# Designing an antibody Fv against a Lactococcus petauri SH3 domain-containing protein

The target is an SH3 domain-containing protein from Lactococcus petauri, and the sequence used may be just one domain of it. The site combines strands and loops, with aromatic, polar and charged side chains.

Target: ILRIPDASTPSPSGQGAGTYKVTASTLNVRDYPSTKKGKVVAAYSFGQSVNISEVITSEGMKWGTYTSYSGAKRYISMDYLKK

Starting Fv: VH: QVQLTESGPGLVAPSQSLSITCTVSGFSLTSSIVHWVRQPPGKGLEWLVVIEYNDDKKYNSALKSRLSISKDNSKSQVFLKMNSLQTDDTAMYYCARMGSETYWGQGTTLTVSS VL: DIELTQSPATLSVTPGDSVSLSCRASQSVDDFLHWYQQKSHESPRLLIKYANELMSGIPSRFSGSGSGTDFTLSINSVETEDFGMYFCQQLYNSPYTFGGGTKLEIK

This is the structural model for those sequences.
């Protein structure tokens, strides 16, 4: 499991935007909002914060989106995030 | 549309092993965390084990030596094994996805009796 | 292991009464405490997540409060469908233990 090289950055509010806390021991970050097409590029640990800029639905799942410090689009399951 | 269904042997003799399968639909095991919980007749809920995204596993402390968990992502199945069964392992066994939304299976009964 | 102690073990009430159920943790679980309802021969149903977040579809007469070690589930004006078992569960640290339960029954 790779750690995220850049922290998530605040961005203009979209639906579901905000700072969330990770509720799973490990929560994968993907480069595309799909468990089949999206590669795991990093992971968060329990209790870490992530800034979500928007929540989208893809393949019947809710994904938090954010832009990493390096400008990459990232996708993380909302199932294991809380405010 | 999210659904979990447990299937198991129903009746097992003491000292034998339990093998129960949780079949899931409506979500992918590669992005979900599945727990096993049991409930003896007339008693409370007892958490057993969880399998994480990366196959990391966490176990009930008292039962760790007898429990194992695995999954097959392509078949959408999670497998629970418990060795050295005793009569007090008689219970309803549930699998559950515990996240922002929580979903439980209907459970499957295990009776351990000679 | 984090122990959850629920009290009382049994509450006997008349419909229309308001009640509070207690769950006490042996060490802090912050707000990682969930409340479930379970009726006879059914799977548990999540009522409240993270101490105070009411789940969609759960009547507003249910509420949760507390953080750290002391948690309360409140039911304002109990209805007949509310009778059954109530369990708390912590998801702060493995093993993710449950409390022993409180039975809510008709007087």
């Amino acid at each position: 499991i790779l750690r995220i090289p850049d922290a998530s950055t605040p961005s203009p509010s979209g639906q579901g935007a905000g700072t969330y806390k990770v509720t799973a021991s490990t929560l994968n970050v993907r480069d595309y909002p799909s468990t089949k097409k999206g590669k795991v590029v990093a992971a968060y640990s329990f209790g870490q914060s992530v800034n979500i800029s928007e929540v989208i639905t893809s393949e019947g799942m809710k994904w938090g989106t954010y832009t990493s410090y390096s400008g990459a689009k990232r996708y993380i399951s909302m199932d294991y995030l809380k405010k | 549309q999210v659904q979990l269904t447990e299937s198991g042997p129903g009746l097992v003799a003491p000292s034998q092993s339990l093998s129960i399968t949780c079949t899931v639909s409506g979500f992918s095991l590669t992005s979900s965390i599945v727990h096993w919980v049991r409930q003896p007749p007339g008693k409370g809920l007892e958490w057993l084990v969880v399998i994480e995204y990366n196959d990391d596993k966490k176990y009930n402390s008292a039962l760790k030596s007898r429990l194992s968990i695995s999954k097959d992502n392509s078949k959408s199945q999670v497998f629970l094994k418990m060795n050295s069964l005793q009569t007090d392992d008689t219970a309803m066994y549930y699998c559950a996805r515990m996240g922002s939304e929580t979903y439980w299976g209907q459970g499957t009964t295990l009776t351990v009796s000679s | 292991d984090i122990e959850l102690t629920q009290s009382p073990a049994t509450l006997s009430v008349t419909p229309g009464d308001s009640v509070s159920l207690s769950c006490r943790a042996s060490q802090s679980v912050d707000d990682f405490l969930h409340w479930y309802q379970q009726k006879s021969h059914e799977s548990p149903r999540l009522l409240i997540k993270y101490a105070n977040e009411l789940m969609s579809g759960i009547p507003s007469r249910f509420s949760g409060s507390g953080s750290g070690t002391d948690f309360t589930l409140s039911i304002n004006s109990v209805e007949t469908e509310d009778f059954g078992m109530y369990f708390c569960q912590q998801l702060y640290n493995s093993p993710y233990t449950f409390g022993g339960g409180t039975k809510l029954e008709i007087k």

All structures and outcomes here come from computational prediction, so real binding may differ. Numbering is sequential along each chain. Antibody residues carry VH or VL, and unprefixed residues belong to the target. Each variant is built on and compared with the template, the best design so far.

## CDR-L3 and the aromatic contacts

VL Leu91Val is predicted to leave binding about unchanged. Both side chains only graze Phe46, suggesting that this CDR-L3 position contributes little. Elsewhere, VH Met98 gains a backbone hydrogen bond to Tyr80, and VH Tyr53 stops packing on Thr26.

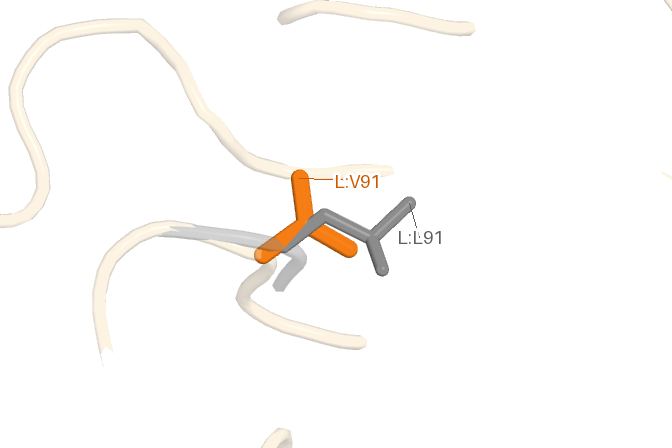
VL Leu91Val, with no target residue near enough to draw; close-ups show old side chains in gray, new ones in orange and target residues in blue. Each close-up shows one of several predicted models, with close polar atoms joined by dashes; the text counts only contacts that most of the models share.

The variant combining VH Ser28Leu, VH Ile33Leu and VL Tyr50Asn is predicted to bind far worse. In the template, VH Ser28 skims Thr35, VH Ile33 packs against Ala24 and Tyr80, and VL Tyr50 lies against Thr23 and Lys82. The variant cannot be placed reliably. Disturbing those packing residues is a plausible cause, but the edits are not separable.

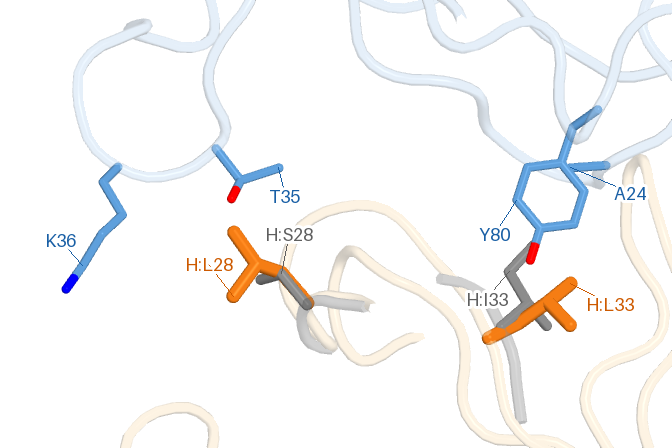
VH Ile33Leu and Ser28Leu laid onto the template's pose, with Ala24, Thr35, Lys36 and Tyr80.

Together, VH Tyr53Phe and VL Leu91Asn are predicted to be tolerated, with no real gain. Without its hydroxyl, the CDR-H2 ring keeps Leu27 and Tyr80 but gives up packing on Thr26 and Asn28. VL Asn91 stays peripheral, and VH Ser100 gains hydrogen bonds to the Met78 and Asp79 backbone. The template stays.

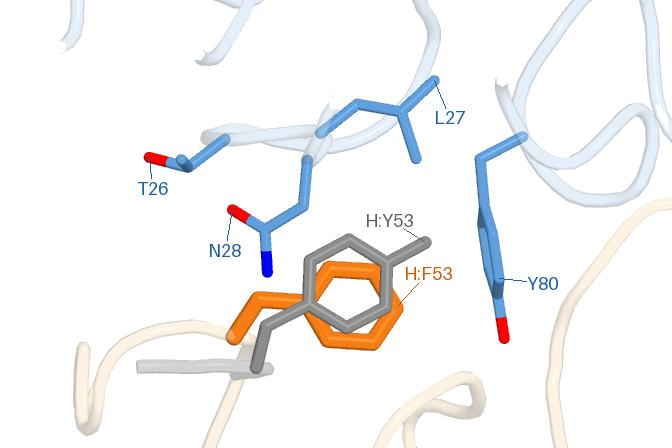
VH Tyr53Phe with Thr26, Leu27, Asn28 and Tyr80.

Pairing VH Ser31Gly with VL Phe32Lys is predicted to impair binding severely, and no dependable complex emerges. VH Ser31 makes only glancing contacts, whereas VL Phe32 in CDR-L1 packs against Lys21, Thr23, Phe46 and Lys82. Swapping that ring for a positive charge between lysines is the likelier problem.

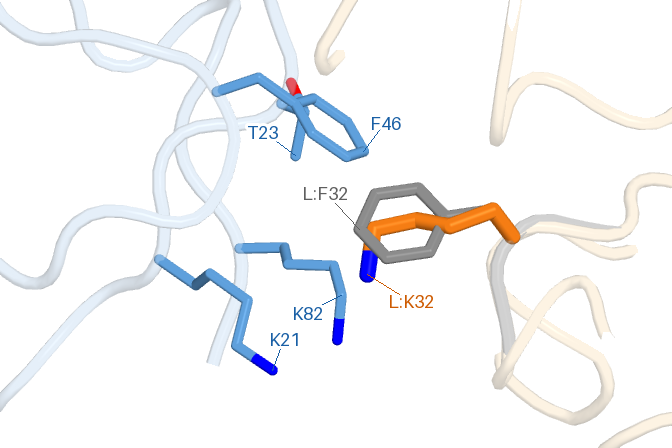
VL Phe32Lys laid onto the template's pose, with Lys21, Thr23, Phe46 and Lys82.

With VL Tyr92Leu, the Fv is predicted to bind worse. Leucine still packs on Phe46, but a branched side chain may match that ring less well than another aromatic does. VH Tyr53 also loses its packing on Thr26.

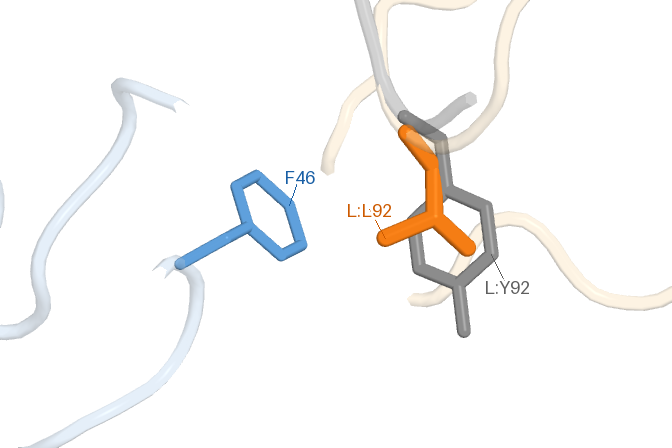
VL Tyr92Leu with Phe46.

## The VH loops around Asp79 and Tyr80

VH Glu52Ile plus VH Gly99Asn is predicted to be very damaging, leaving the binding mode unresolved. Isoleucine cannot reproduce the hydrogen bond from VH Glu52 to Ser25. Asparagine adds bulk in CDR-H3 where glycine sits beside Asp79 and Tyr80. Either could be responsible.

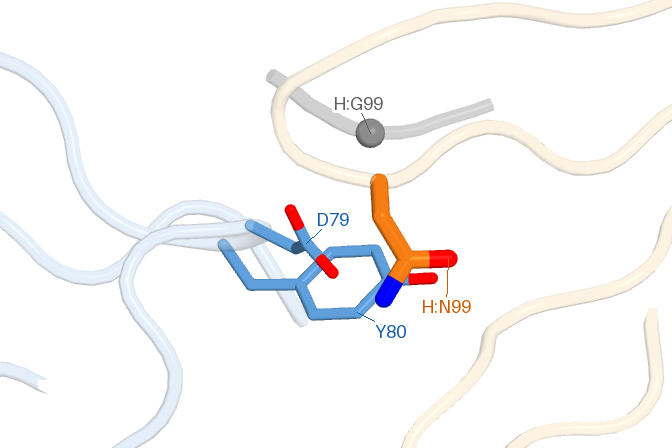
VH Gly99Asn laid onto the template's pose, with Asp79 and Tyr80.

A variant with VH Ile33Ala and VH Tyr53Asp is predicted to bind much worse, and its placement is uncertain. Both original side chains pack on Tyr80. Shrinking one and charging the other probably strips away the nonpolar cover of that ring.

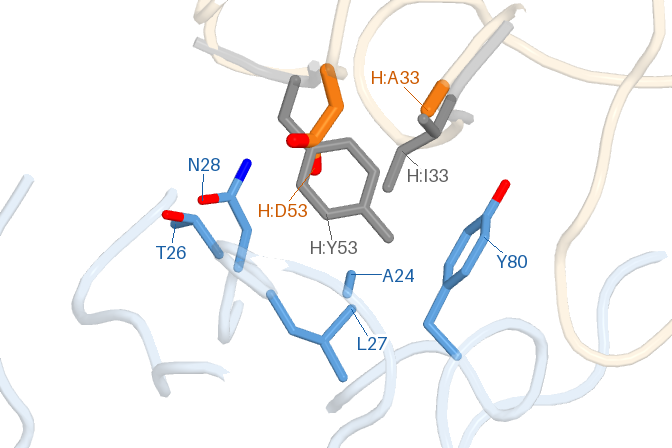
VH Tyr53Asp and Ile33Ala laid onto the template's pose, with Ala24, Thr26, Leu27, Asn28 and Tyr80.

VH Thr30Asn with VH Ser100Ala is predicted to improve binding, and this becomes the template. VH Ala100 keeps serine's packing and backbone-to-backbone hydrogen bond with Asp79, so the hydroxyl seems dispensable. VH Asn30 loses threonine's backbone hydrogen bond to Arg30, and VH Tyr53 comes off Thr26. These contacts do not explain the gain.

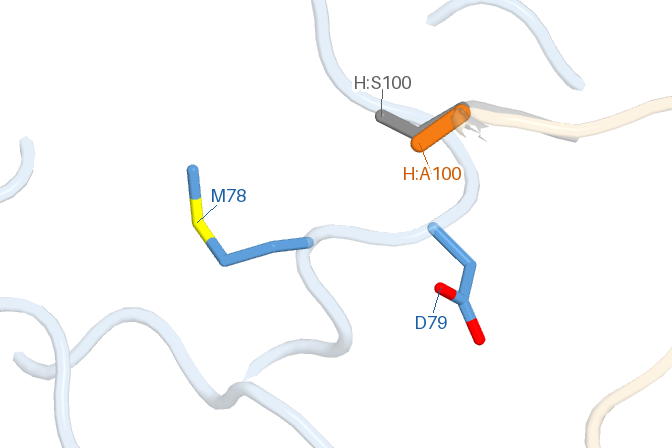
VH Ser100Ala with Met78 and Asp79.

## CDR-H1, CDR-H2 and their neighbors

The combination of VH Asn30Ser, VH Ser31Gly and VL Tyr92Phe is predicted to be advantageous, and all are carried forward. VH Ser30 hydrogen-bonds to Thr35, which asparagine only brushed, and VH Ser28 now does so too. Small hydroxyl side chains appear to suit this loop threonine, though no edit can be credited alone. VH Gly31 remains marginal, and VL Phe92 keeps a ring against Phe46. The gain comes despite VH Tyr53 losing hydrogen bonds to the backbone of Thr26, Leu27 and Asn28.

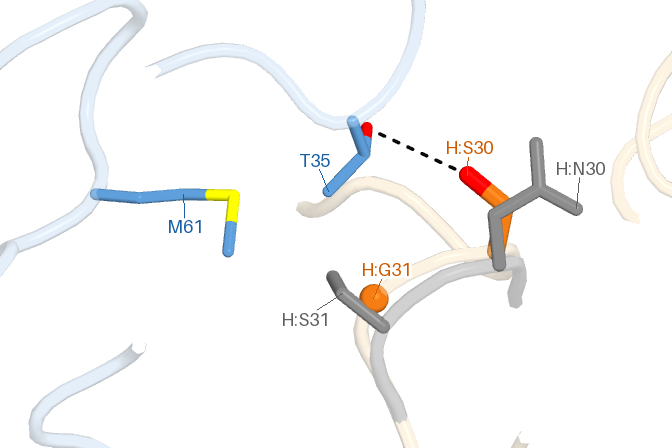
VH Ser31Gly and Asn30Ser with Thr35 and Met61.

VH Ser28Ala, VH Tyr53Leu and VH Ala100Pro together are predicted to impair binding. Alanine drops the hydrogen bond to Thr35. Proline, which has no backbone NH, loses the one to Asp79. Leucine keeps the packing on Leu27 and Tyr80 but not on Asn28.

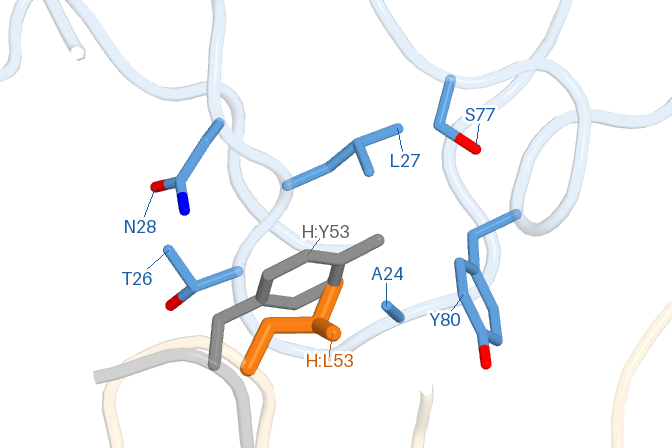
VH Tyr53Leu with Ala24, Thr26, Leu27, Asn28, Ser77 and Tyr80.

With VH Ser30Thr, VH Glu52Asp and VL Tyr50Asp, the Fv is predicted to bind far worse. VH Thr30 packs on Thr35 instead of hydrogen-bonding, and VH Asp52 seems too short to reach Ser25. VL Asp50 forms a salt bridge with Lys82 but abandons Thr23. Neither that bridge nor new hydrogen bonds from VH Tyr53 to the Thr26 backbone and VH Asn54 to Asn28 make up the difference.

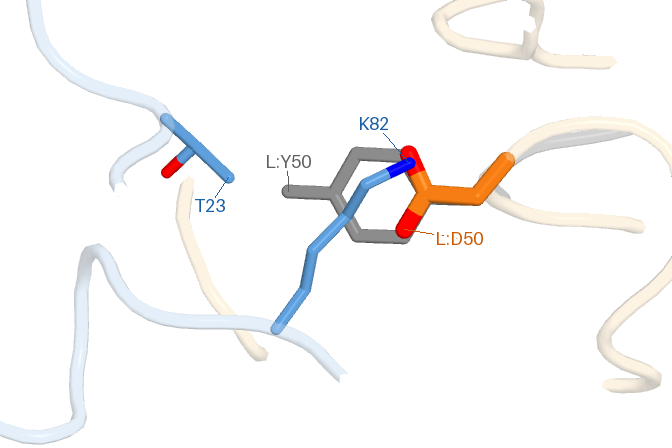
VL Tyr50Asp with Thr23 and Lys82.

VH Tyr53Leu alone is predicted to bind better, giving a new template. Leucine gives up Asn28 but retains Leu27 and Tyr80, while VH Asn54 gains a hydrogen bond to Thr26. The smaller side chain may let CDR-H2 settle against the strand. The earlier setback involving this edit therefore probably comes from VH Ser28Ala, VH Ala100Pro or both.

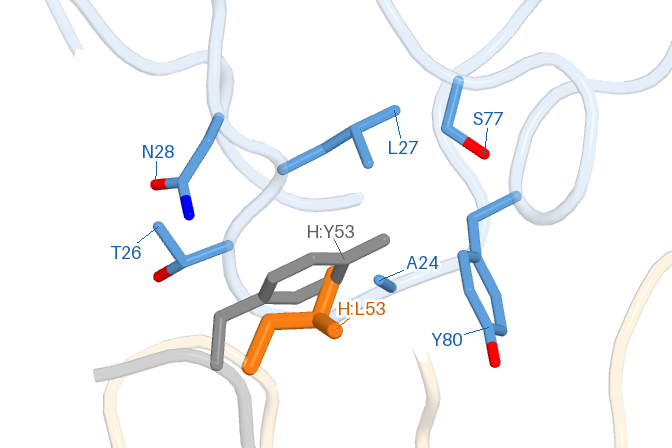
VH Tyr53Leu with Ala24, Thr26, Leu27, Asn28, Ser77 and Tyr80.

## The surface from Thr23 to Lys82

Combining VH Ser32Val, VH Ile33Leu and VH Ala100Arg is predicted to be damaging. Arginine keeps the Asp79 contacts and adds hydrogen bonds to the Met78 and Leu81 backbone, while valine stays marginal. However, VH Leu33 loses Ala24, and VH Asn54 loses its bond to Thr26. Those losses may outweigh the additions.

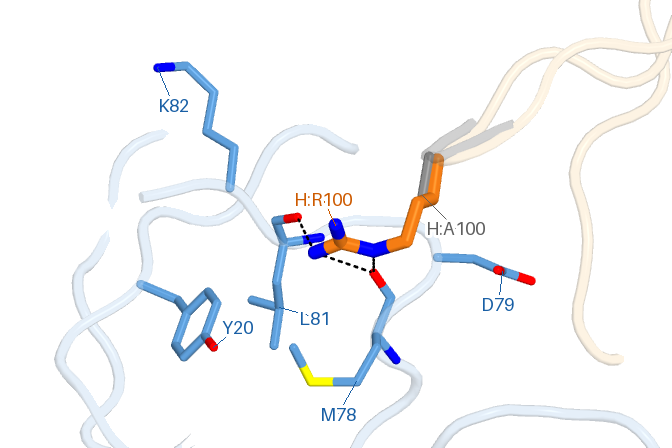
VH Ala100Arg with Tyr20, Met78, Asp79, Leu81 and Lys82.

VH Arg97Lys with VH Gly99Arg is predicted to impair binding greatly. Lysine preserves the salt bridge to Asp79. The new arginine packs on Thr23 and Tyr80 and hydrogen-bonds to the Thr23 backbone, but VH Ile33 comes off Ala24. Bulk in place of glycine may wedge the surfaces apart, although a contribution from lysine cannot be excluded.

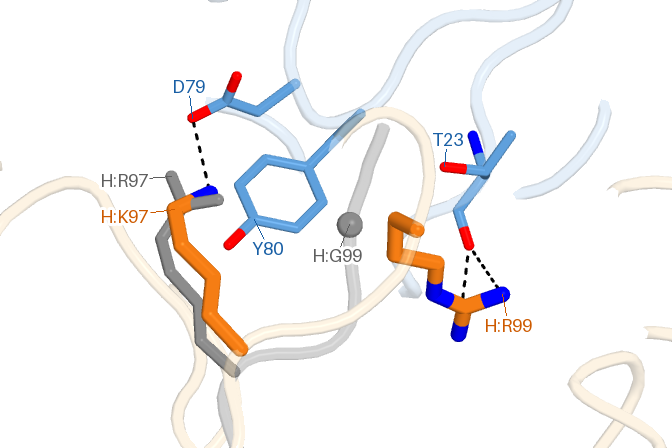
VH Gly99Arg and Arg97Lys with Thr23, Asp79 and Tyr80.

On its own, VL Tyr50Arg is predicted to bind far worse, with no trustworthy docking arrangement. The CDR-L2 tyrosine packs on Thr23 and Lys82. Arginine presumably forfeits that flat contact and brings a like charge near the lysine.

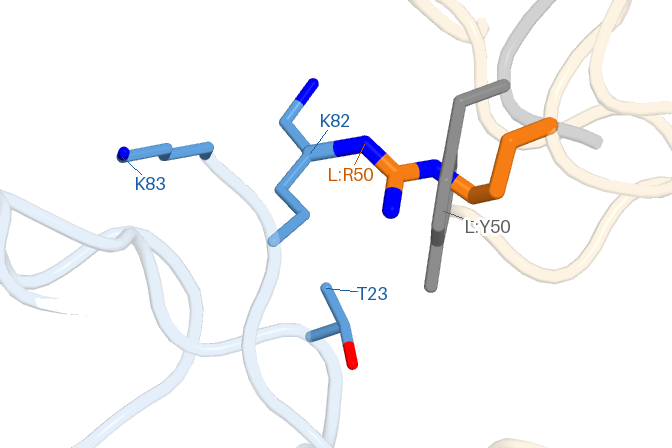
VL Tyr50Arg with Thr23, Lys82 and Lys83.

VH Ser32Ala, VH Ile33Arg and VL Tyr50Arg are jointly predicted to be highly damaging, again without a settled complex. VH Ser32 only skirts Tyr80, while arginine puts a charge where VH Ile33 meets Ala24 and Tyr80. Since the VL edit suffices for such a result, little can be concluded about the others.

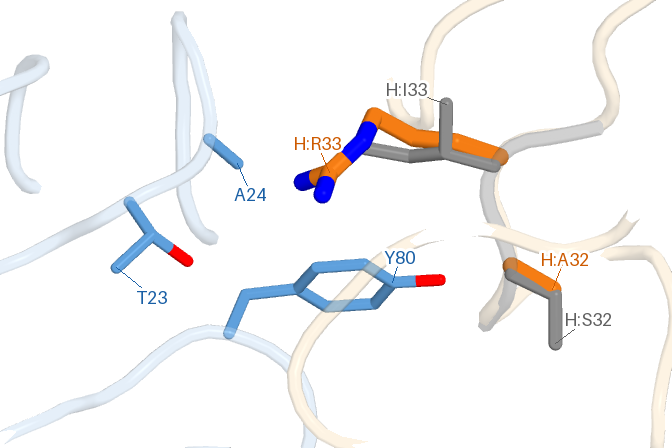
VH Ile33Arg and Ser32Ala laid onto the template's pose, with Thr23, Ala24 and Tyr80.

The variant carrying VH Gly31Ser, VH Ile33Ser and VL Met55Glu is predicted to bind much worse. VH Ser33 keeps the backbone hydrogen bond to Tyr80 but loses the packing there and on Ala24, the likeliest cause. VH position 31 remains marginal, and VL position 55 has no lasting contact either way. VH Ser28 loses its bond to Thr35 and VH Leu53 leaves Leu27, though VH Lys58 gains a hydrogen bond to Ser25.

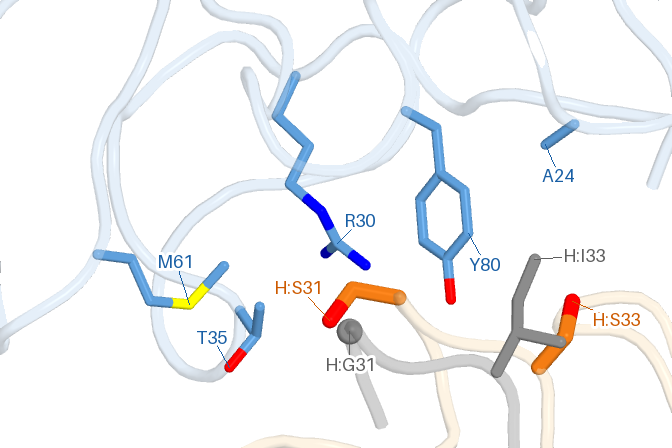
VH Ile33Ser and Gly31Ser with Ala24, Arg30, Thr35, Met61 and Tyr80.

## The whole interface

The best design is the template established by VH Tyr53Leu. It also differs from the start by VH Thr30Ser, VH Ser31Gly, VH Ser100Ala and VL Tyr92Phe. It is predicted to bind far better than the starting Fv, with a confidently modelled interface.

Final Fv: VH: QVQLTESGPGLVAPSQSLSITCTVSGFSLSGSIVHWVRQPPGKGLEWLVVIELNDDKKYNSALKSRLSISKDNSKSQVFLKMNSLQTDDTAMYYCARMGAETYWGQGTTLTVSS VL: DIELTQSPATLSVTPGDSVSLSCRASQSVDDFLHWYQQKSHESPRLLIKYANELMSGIPSRFSGSGSGTDFTLSINSVETEDFGMYFCQQLFNSPYTFGGGTKLEIK

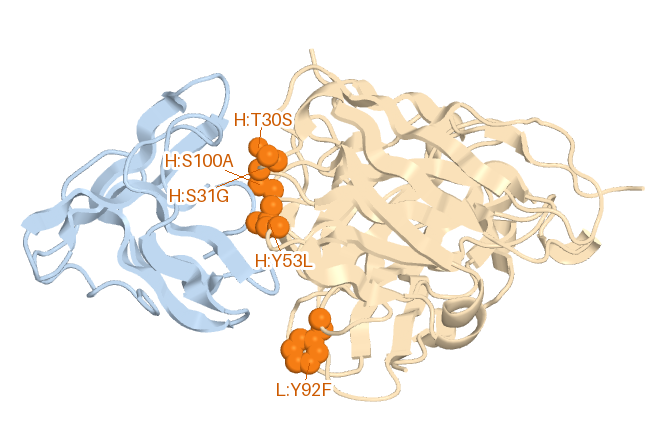
The final complex, with the target in pale blue, the Fv in pale orange and side chains that differ from the start as orange spheres.

The predictions favor nonpolar cover for Tyr80 and its neighbors, with VH Ile33 reaching Ala24 and VH Leu53 reaching Leu27. They also favor aromatic rings at VL 32, 50 and 92 against the patch formed by Lys21, Thr23, Phe46 and Lys82.

Around this packing, the favored design pairs VH Ser28 and Ser30 with Thr35, VH Glu52 with Ser25, and VH Asn54 with Thr26. Salt bridges join VH Arg97 to Asp79 and VL Asp31 to Lys82, and VH Ala100 bonds to Asp79 through its backbone. VL 91 appears permissive.

The predictions argue against positive charge near the target's lysines, most clearly at VL 50. On evidence from combined edits, they also disfavor replacing VH Ile33 or Glu52, enlarging VH Gly99, and placing proline at VH 100. Extra polar contacts are not expected to help when they come at the cost of the central packing.